# Substitutions in a minibinder against an extensin-like domain

The target is the Extensin-like C-terminal domain-containing protein from the Telluria group, possibly one domain of it.

Target sequence: MPQPSAACKRALADATALCPNRNREADGLMGDSAHQQRKSDHNDGNAFDLTHDPESGVDCNLFSKLALLDFRVSYVIWNRQIYNADLAAKGWRPYTGKNGHTHHMHVSVRADLRDIGSPWPWASLES

Starting 64-residue minibinder: MNLTADEIDELIKLLKKRRVKIFRKIAKAFEKYGPTPRLIKLSIIVKLGFDDVFIYLEEKKREQ

This is the structural model for those sequences.
């Protein structure tokens, strides 16, 4: 079975270090049964879900933009929209999947960079 | 532009390979020095610089 990537594990660890009391109920690294049926990137360990919890400091309106500054990111799904880093000229576009991603954001990382556990852009924020 | 579409494609391929190598070097710096604000900024600047180059090259390829 594939393991969660170092990139994705670090992303969640950095969010927890910034916001120790953050809600993690919608977090994901490896797909559960539903993820395994919907998303291959979670099944390969190349995606993470970060719980939206603005009261704790983890506001996905901000974190989705910060994720797009990270070299490892392939695409982000947040708040009924998707941004594909390889199609930057198109920007955010409507996401028509069944899960609107309004309680978490989904971030997929590039397979050839999945092993790089460097800090994410939110590691430099102050809580 | 003087470059053909095939030459632009080859340059994009080479730049993507170099991008991975550069980011792996930045990752080693994070291992050595930690997540300093300056290293995080460098990582972002390098990422945005590659994005700009790829946007420019794709535009020129479509003009062919």
């Amino acid at each position: 079975m594939p393991q969660p990537s170092a990139a994705c594990k670090r992303a969640l660890a950095d969010a927890t270090a910034l916001c120790p009391n953050r809600n993690r109920e919608a977090d994901g690294l490896m797909g559960d049964s539903a993820h395994q049926q919907r998303k291959s990137d979670h099944n390969d360990g190349n995606a993470f879900d970060l719980t939206h919890d603005p009261e704790s400091g983890v506001d996905c309106n901000l974190f989705s933009k910060l994720a797009l500054l990270d070299f490892r990111v392939s695409y982000v799904i947040w708040n009924r929209q998707i941004y594909n880093a390889d199609l930057a000229a198109k920007g955010w576009r409507p996401y028509t999947g069944k899960n609107g991603h309004t309680h978490h954001m989904h971030v997929s990382v590039r397979a050839d960079l999945r092993d790089i556990g460097s800090p994410w852009p939110w590691a430099s924020l102050e809580s | 532009m003087n470059l053909t579409a095939d030459e632009i494609d080859e340059l994009i391929k080479l730049l993507k390979k170099r991008r991975v190598k550069i980011f792996r070097k930045i990752a080693k710096a994070f291992e050595k020095y930690g997540p300093t604000p300056r290293l995080i900024k460098l990582s972002i600047i390098v990422k945005l610089g590659f994005d700009d180059v790829f946007i420019y090259l794709e535009e020129k390829k479509r003009e062919q």

The target site lies mostly in loops. It offers nonpolar side chains (Leu68, Leu69, Phe71, Leu113, Ile116, Pro119) alongside charged ones (Asp70, Asp86, Arg110, Asp112). The binder faces it with two helices and their connecting loop.

Every structure and binding outcome here is predicted, not measured. Each variant is built on the baseline, the best design so far, and replaces it only by improving on it.

## 1. P35L

Pro35, in the binder's loop, rests against target Pro119. P35L leaves the predicted hold on the target looser than the baseline's. No reliable pose emerges; proline's rigidity may help shape the loop.

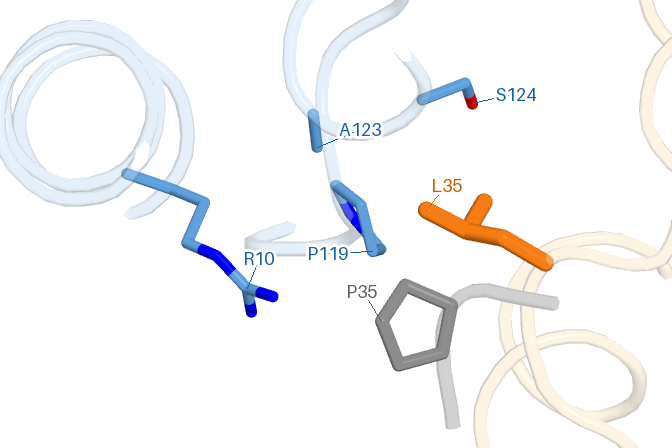
P35L near target Pro119, Ala123 and Ser124, with the old side chain gray, the new one orange and target residues blue. Here and below, any dashes link polar atoms that lie close in one sampled model; some don't hold up in repeat predictions, and the text doesn't count them.

## 2. F23L and F30N

On binder helix 1, Phe23 contacts target Phe71, and Phe30 covers target Ser118 and Pro119. Once F23L and F30N are made, the modelled interaction is severely undermined. The binder's placement becomes uncertain. Lost nonpolar surface is a plausible cause, at either position or both.

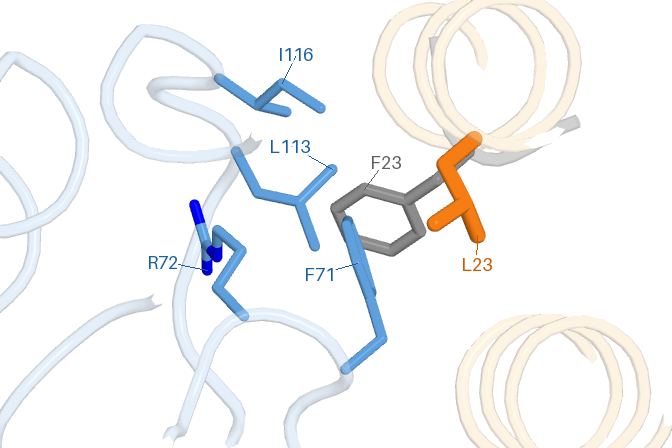
F23L beside target Phe71, Leu113 and Ile116.

## 3. F23Y

Binder Phe23, lying against target Phe71, acquires a hydroxyl. The computed binding call for F23Y is a gain. Tyr23 keeps that contact and also reaches target Leu113, so the longer aromatic side chain probably fills the site better. This variant becomes the baseline.

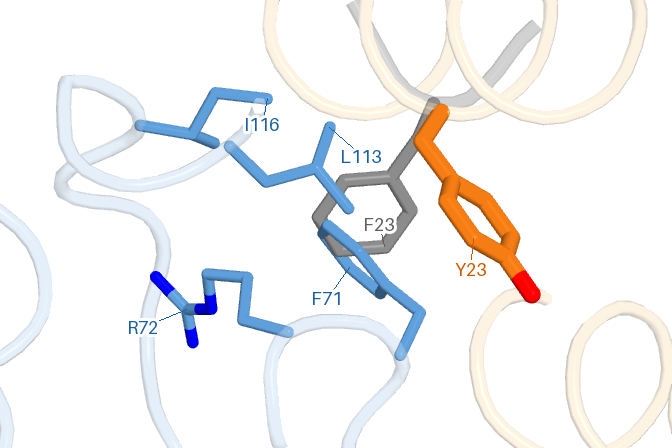
F23Y beside target Phe71, Leu113 and Ile116.

## 4. F30D

Binder Phe30 sits over target Ser118 and Pro119. If we introduce F30D, we see much looser predicted binding. Asp30 hydrogen-bonds to target Ser118 but gives up the proline. Neither that bond nor a new salt bridge from binder Arg19 to target Asp86 seems to repay the lost nonpolar packing.

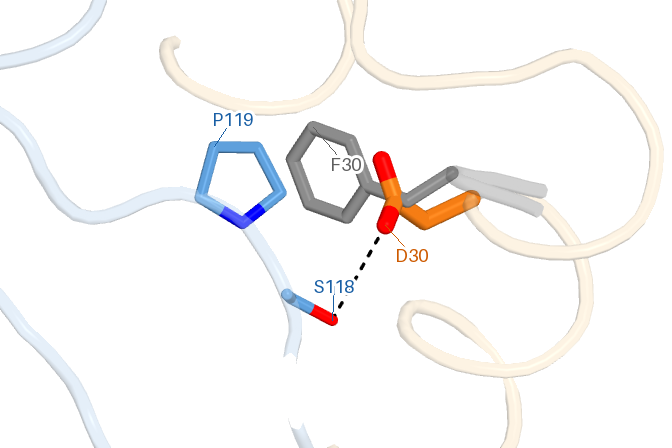
F30D with target Ser118 and Pro119.

## 5. Y23M and L48M

Binder Tyr23 meets target Phe71 and Leu113, while Leu48 on binder helix 2 meets target Leu69. Y23M with L48M leaves the modelled hold far looser. No dependable pose results. Flexible methionines may fit less snugly, though their effects cannot be separated.

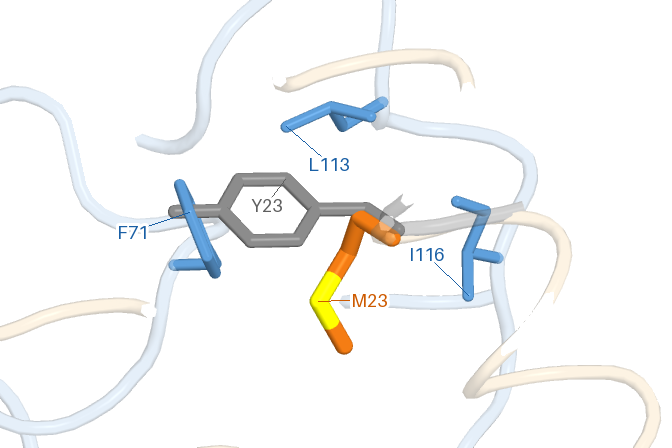
Y23M near target Phe71, Leu113 and Ile116.

## 6. F30G

This substitution removes the binder ring that covers target Ser118 and Pro119. Once F30G is made, the predicted interaction is greatly weakened. The model cannot place the binder with confidence. Glycine offers no side chain for packing and may also destabilize helix 1.

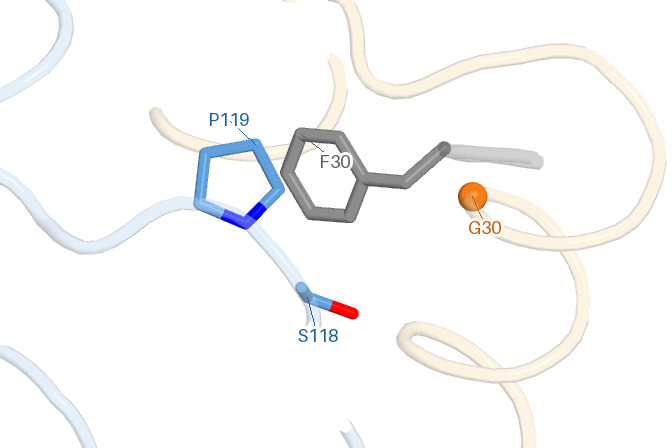
F30G with target Ser118 and Pro119.

## 7. P35V

Valine replaces binder Pro35, next to target Pro119. The computed call for P35V is a large loss, with no trustworthy pose. Since leucine also falls short, nonpolar character alone seems insufficient, and proline's constrained backbone may be what matters.

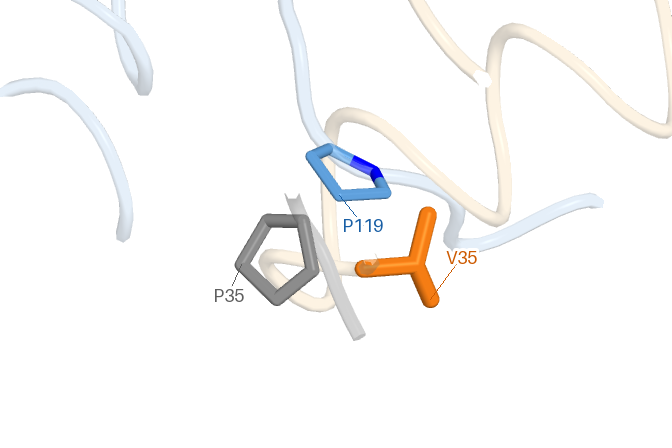
P35V near target Pro119, with the variant laid onto the earlier design's pose.

## 8. R19Q and R24M

On binder helix 1, Arg19 sits near the like charge of target Arg110. Binder Arg24 forms a salt bridge with the target's Asp115, hydrogen-bonds to its Asp112 backbone and leans on its Ile116. With R19Q and R24M, we see looser predicted binding.

Gln19 only grazes target Arg110, and Met24 keeps just target Ile116. Losing the polar bonds may outweigh any relief of repulsion, but neither substitution is tested alone.

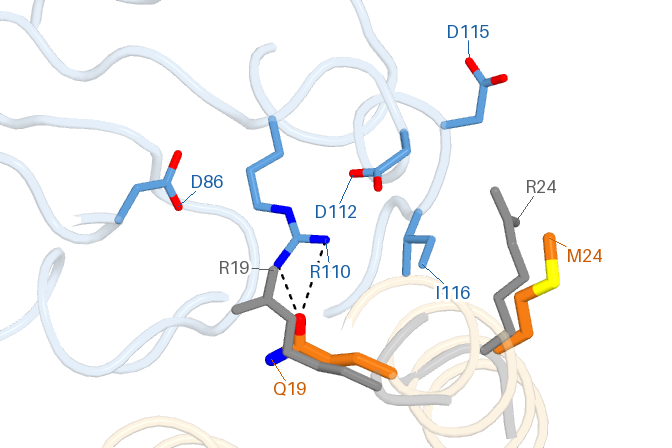
R19Q and R24M among target Arg110, Asp112, Asp115 and Ile116.

## 9. I40T

Ile40 on binder helix 2 contacts target Ser124. I40T leaves the predicted hold about as it was. Thr40 hardly reaches the serine, while binder Arg19 gains a salt bridge to target Asp86. The serine contact appears minor or readily offset. The baseline keeps Ile40.

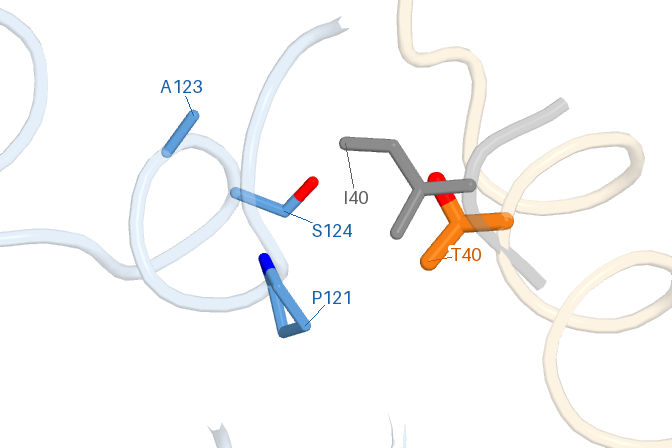
I40T near target Pro121, Ala123 and Ser124.

## 10. K47Q

Lys47 on binder helix 2 hydrogen-bonds to the target's Leu68 backbone and lies along its Leu69, Asp70 and Phe71. Once K47Q is made, the modelled interaction is undermined. The pose shifts, and Gln47 merely brushes target Phe71 and Arg110. Lysine probably suits this spot because its long chain packs while its amine reaches the backbone.

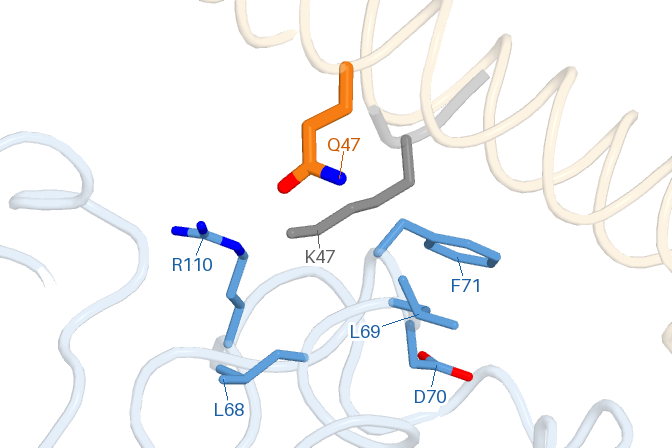
K47Q with target Leu68, Leu69, Asp70, Phe71 and Arg110.

## 11. S43E and I44M

On binder helix 2, Ser43 lightly touches target Phe71 and Ile44 presses on target Leu69. The computed call for S43E with I44M is a heavy loss. No credible pose is available to explain it. A carboxylate crowding the aromatic ring, a poorer methionine fit, or both could be responsible.

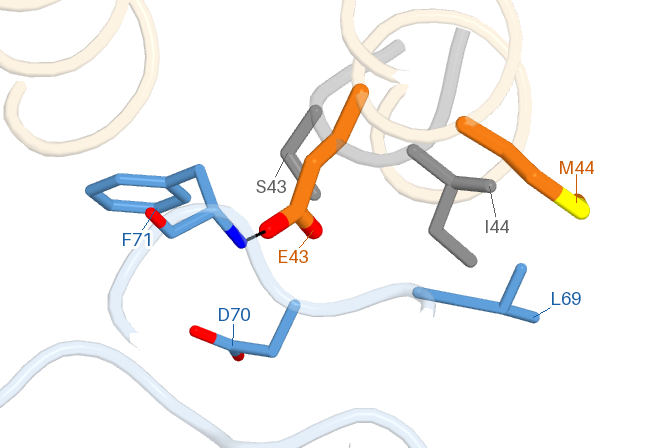
S43E and I44M beside target Leu69, Asp70 and Phe71.

## 12. R19W

Binder Arg19 lies close to target Arg110, another positive charge. If we introduce R19W, we see far looser predicted binding. The binder has no clear placement. Removing the like charge is not enough, perhaps because the bulky indole fits poorly among polar neighbours.

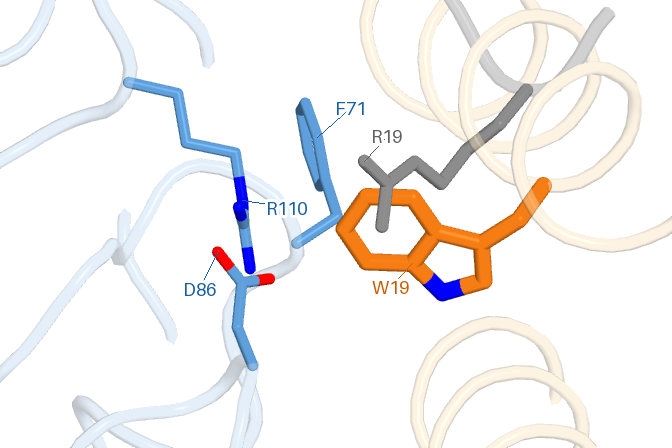
R19W near target Phe71, Asp86 and Arg110.

## 13. F30I

A branched aliphatic side chain replaces binder Phe30 over target Ser118 and Pro119. F30I leaves the modelled hold essentially unchanged. Ile30 only skims both residues, while contacts appear elsewhere, including binder Ala27 with target Ile116. Set against aspartate and glycine, this suggests that nonpolar bulk matters more than aromaticity. The baseline keeps Phe30.

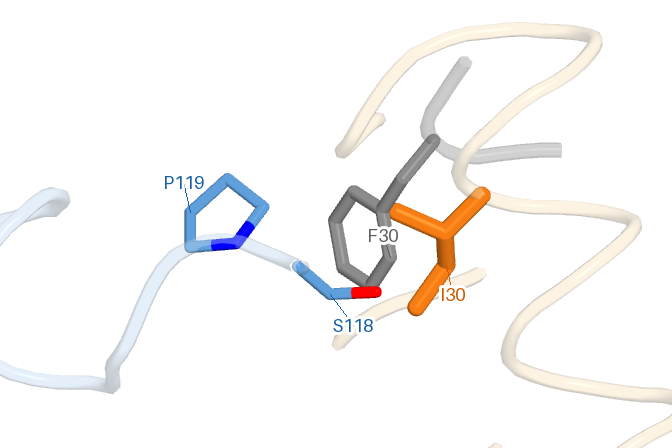
F30I with target Ser118 and Pro119.

## 14. R19P and K47R

Binder Arg19 neighbours target Arg110, and binder Lys47 engages the target from Leu68 to Phe71. Once R19P and K47R are made, the predicted interaction is sharply weakened, and the pose is unresolved. Proline may disrupt helix 1 and arginine may not reproduce lysine's fit; the pair cannot distinguish these causes.

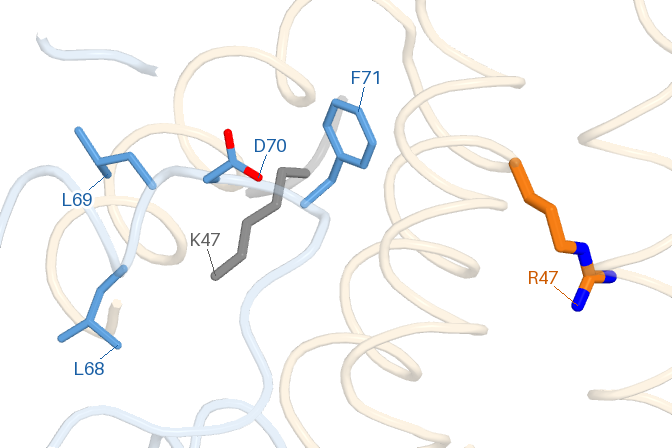
K47R near target Leu68 to Phe71, with the variant laid onto the earlier design's pose.

## 15. Y23S

Binder Tyr23 spans target Phe71 and Leu113. The computed call for Y23S is a large loss. No reliable pose remains. Serine keeps a hydroxyl but lacks the ring, which suggests that tyrosine's value depends on its reach and packing surface.

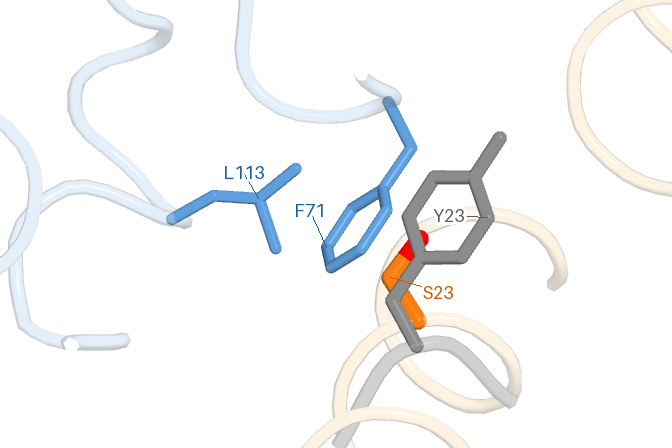
Y23S beside target Phe71 and Leu113.

## 16. E31K

Glu31 on binder helix 1 has no lasting contact with the target. If we introduce E31K, we see much tighter predicted binding, and this variant becomes the baseline.

Lys31 lies against target Ile116 in a shifted pose. Target Asp86 now takes a backbone hydrogen bond from binder Lys16 and a salt bridge from binder Arg19, and binder Tyr23 reaches target Arg110. Binder Arg24 gives up its earlier links to the target's Asp112 backbone, Asp115 and Ile116. The gain probably reflects this broad rearrangement, though the contacts do not show why the charge reversal causes it.

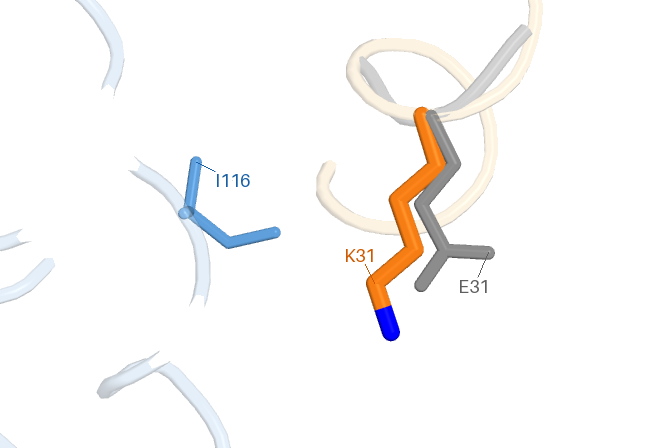
E31K near target Ile116, with the old binder laid onto the new pose.

## 17. V20D and F30M

In the shifted pose, Val20 on binder helix 1 grazes target Asp112, and binder Phe30 contacts target Phe71, Ile116 and Ser118. V20D with F30M leaves the predicted hold tighter, and both are carried forward.

Asp20 forms a salt bridge with target Arg110, Met30 stays against target Phe71, and binder Lys47 regains target Leu69 and Asp70. Charge pairing plausibly helps while methionine preserves nonpolar bulk, but neither can take sole credit.

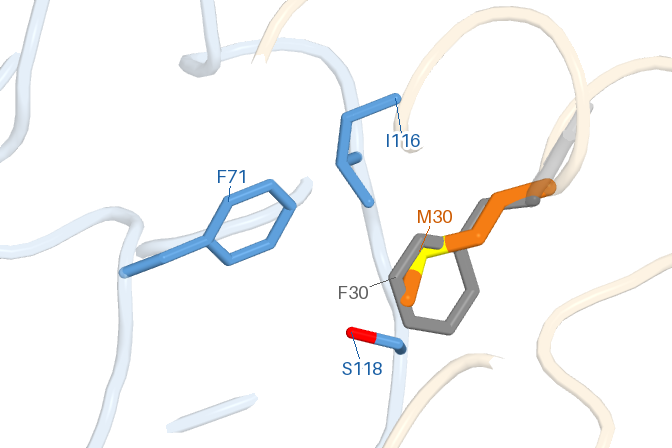
F30M among target Phe71, Ile116 and Ser118.

## 18. A27I

Ala27 on binder helix 1 sits against target Ile116. Once A27I is made, the modelled interaction is strongly undermined. Ile27 adds contact with target Phe71, but binder Tyr23 loses target Arg110 and Leu113, and binder Arg24 loses a salt bridge with target Asp112. The larger side chain probably wedges its neighbours away from the surface.

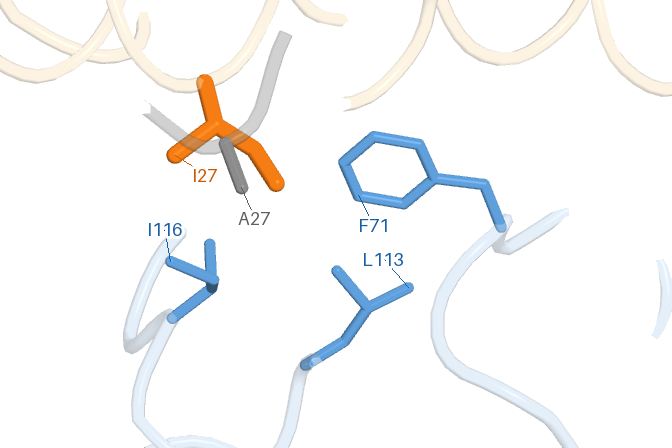
A27I among target Phe71, Leu113 and Ile116.

## 19. I44F and I55D

On binder helix 2, Ile44 meets target Leu69, and Ile55 covers target Ala88 and Ala89. The computed call for I44F with I55D is a loss.

Phe44 keeps target Leu69 and adds Pro121, whereas Asp55 scarcely reaches target Ala89. Binder Leu48 and Asp51 lose target Leu69 and Ala88, respectively. Added bulk, a charge facing the alanines, or both may unseat the helix.

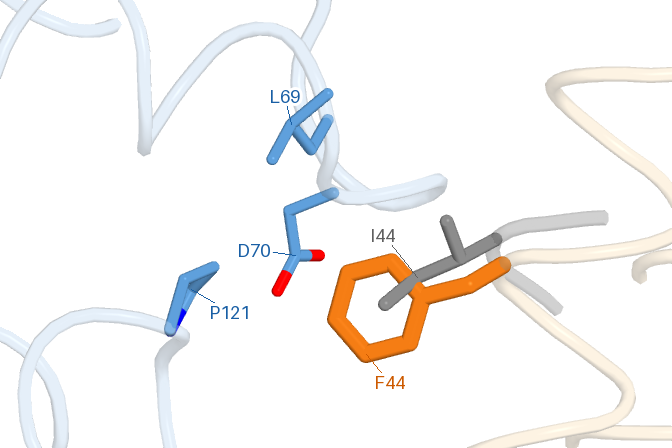
I44F near target Leu69, Asp70 and Pro121.

## What the target wants

The best design is variant 17, carrying V20D, F23Y, F30M and E31K. It has a confidently modelled interface and is predicted to bind far better than the start.

Its sequence: MNLTADEIDELIKLLKKRRDKIYRKIAKAMKKYGPTPRLIKLSIIVKLGFDDVFIYLEEKKREQ

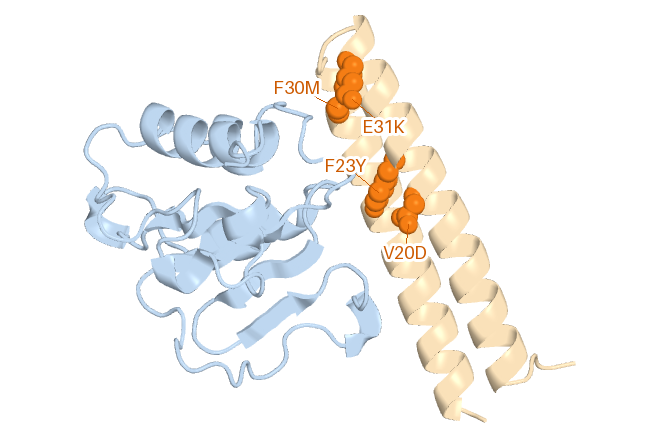
The whole final complex, with the target pale blue, the binder pale orange and side chains that differ from the start as orange spheres.

The predictions favor nonpolar packing around target Phe71, Leu113 and Ile116. On binder helix 1, that means tyrosine at 23, a small residue at 27 and a sizeable nonpolar one at 30. They also favor lysine at 31 and the pose that accompanies it. In the best design, binder Arg19, Asp20 and Arg24 pair with target Asp86, Arg110 and Asp112, respectively.

Elsewhere on the binder, they favor Pro35 in the loop and Lys47 reaching the target's Leu68 backbone. Binder Ile44, Leu48 and Ile55 suit the nonpolar surface of target Leu69, Ala88 and Ala89, although they are varied only in paired substitutions.

The predictions disfavor serine at binder position 23, added bulk at 27, glycine or aspartate at 30, tryptophan at 19, glutamine at 47, and leucine or valine in place of the loop proline.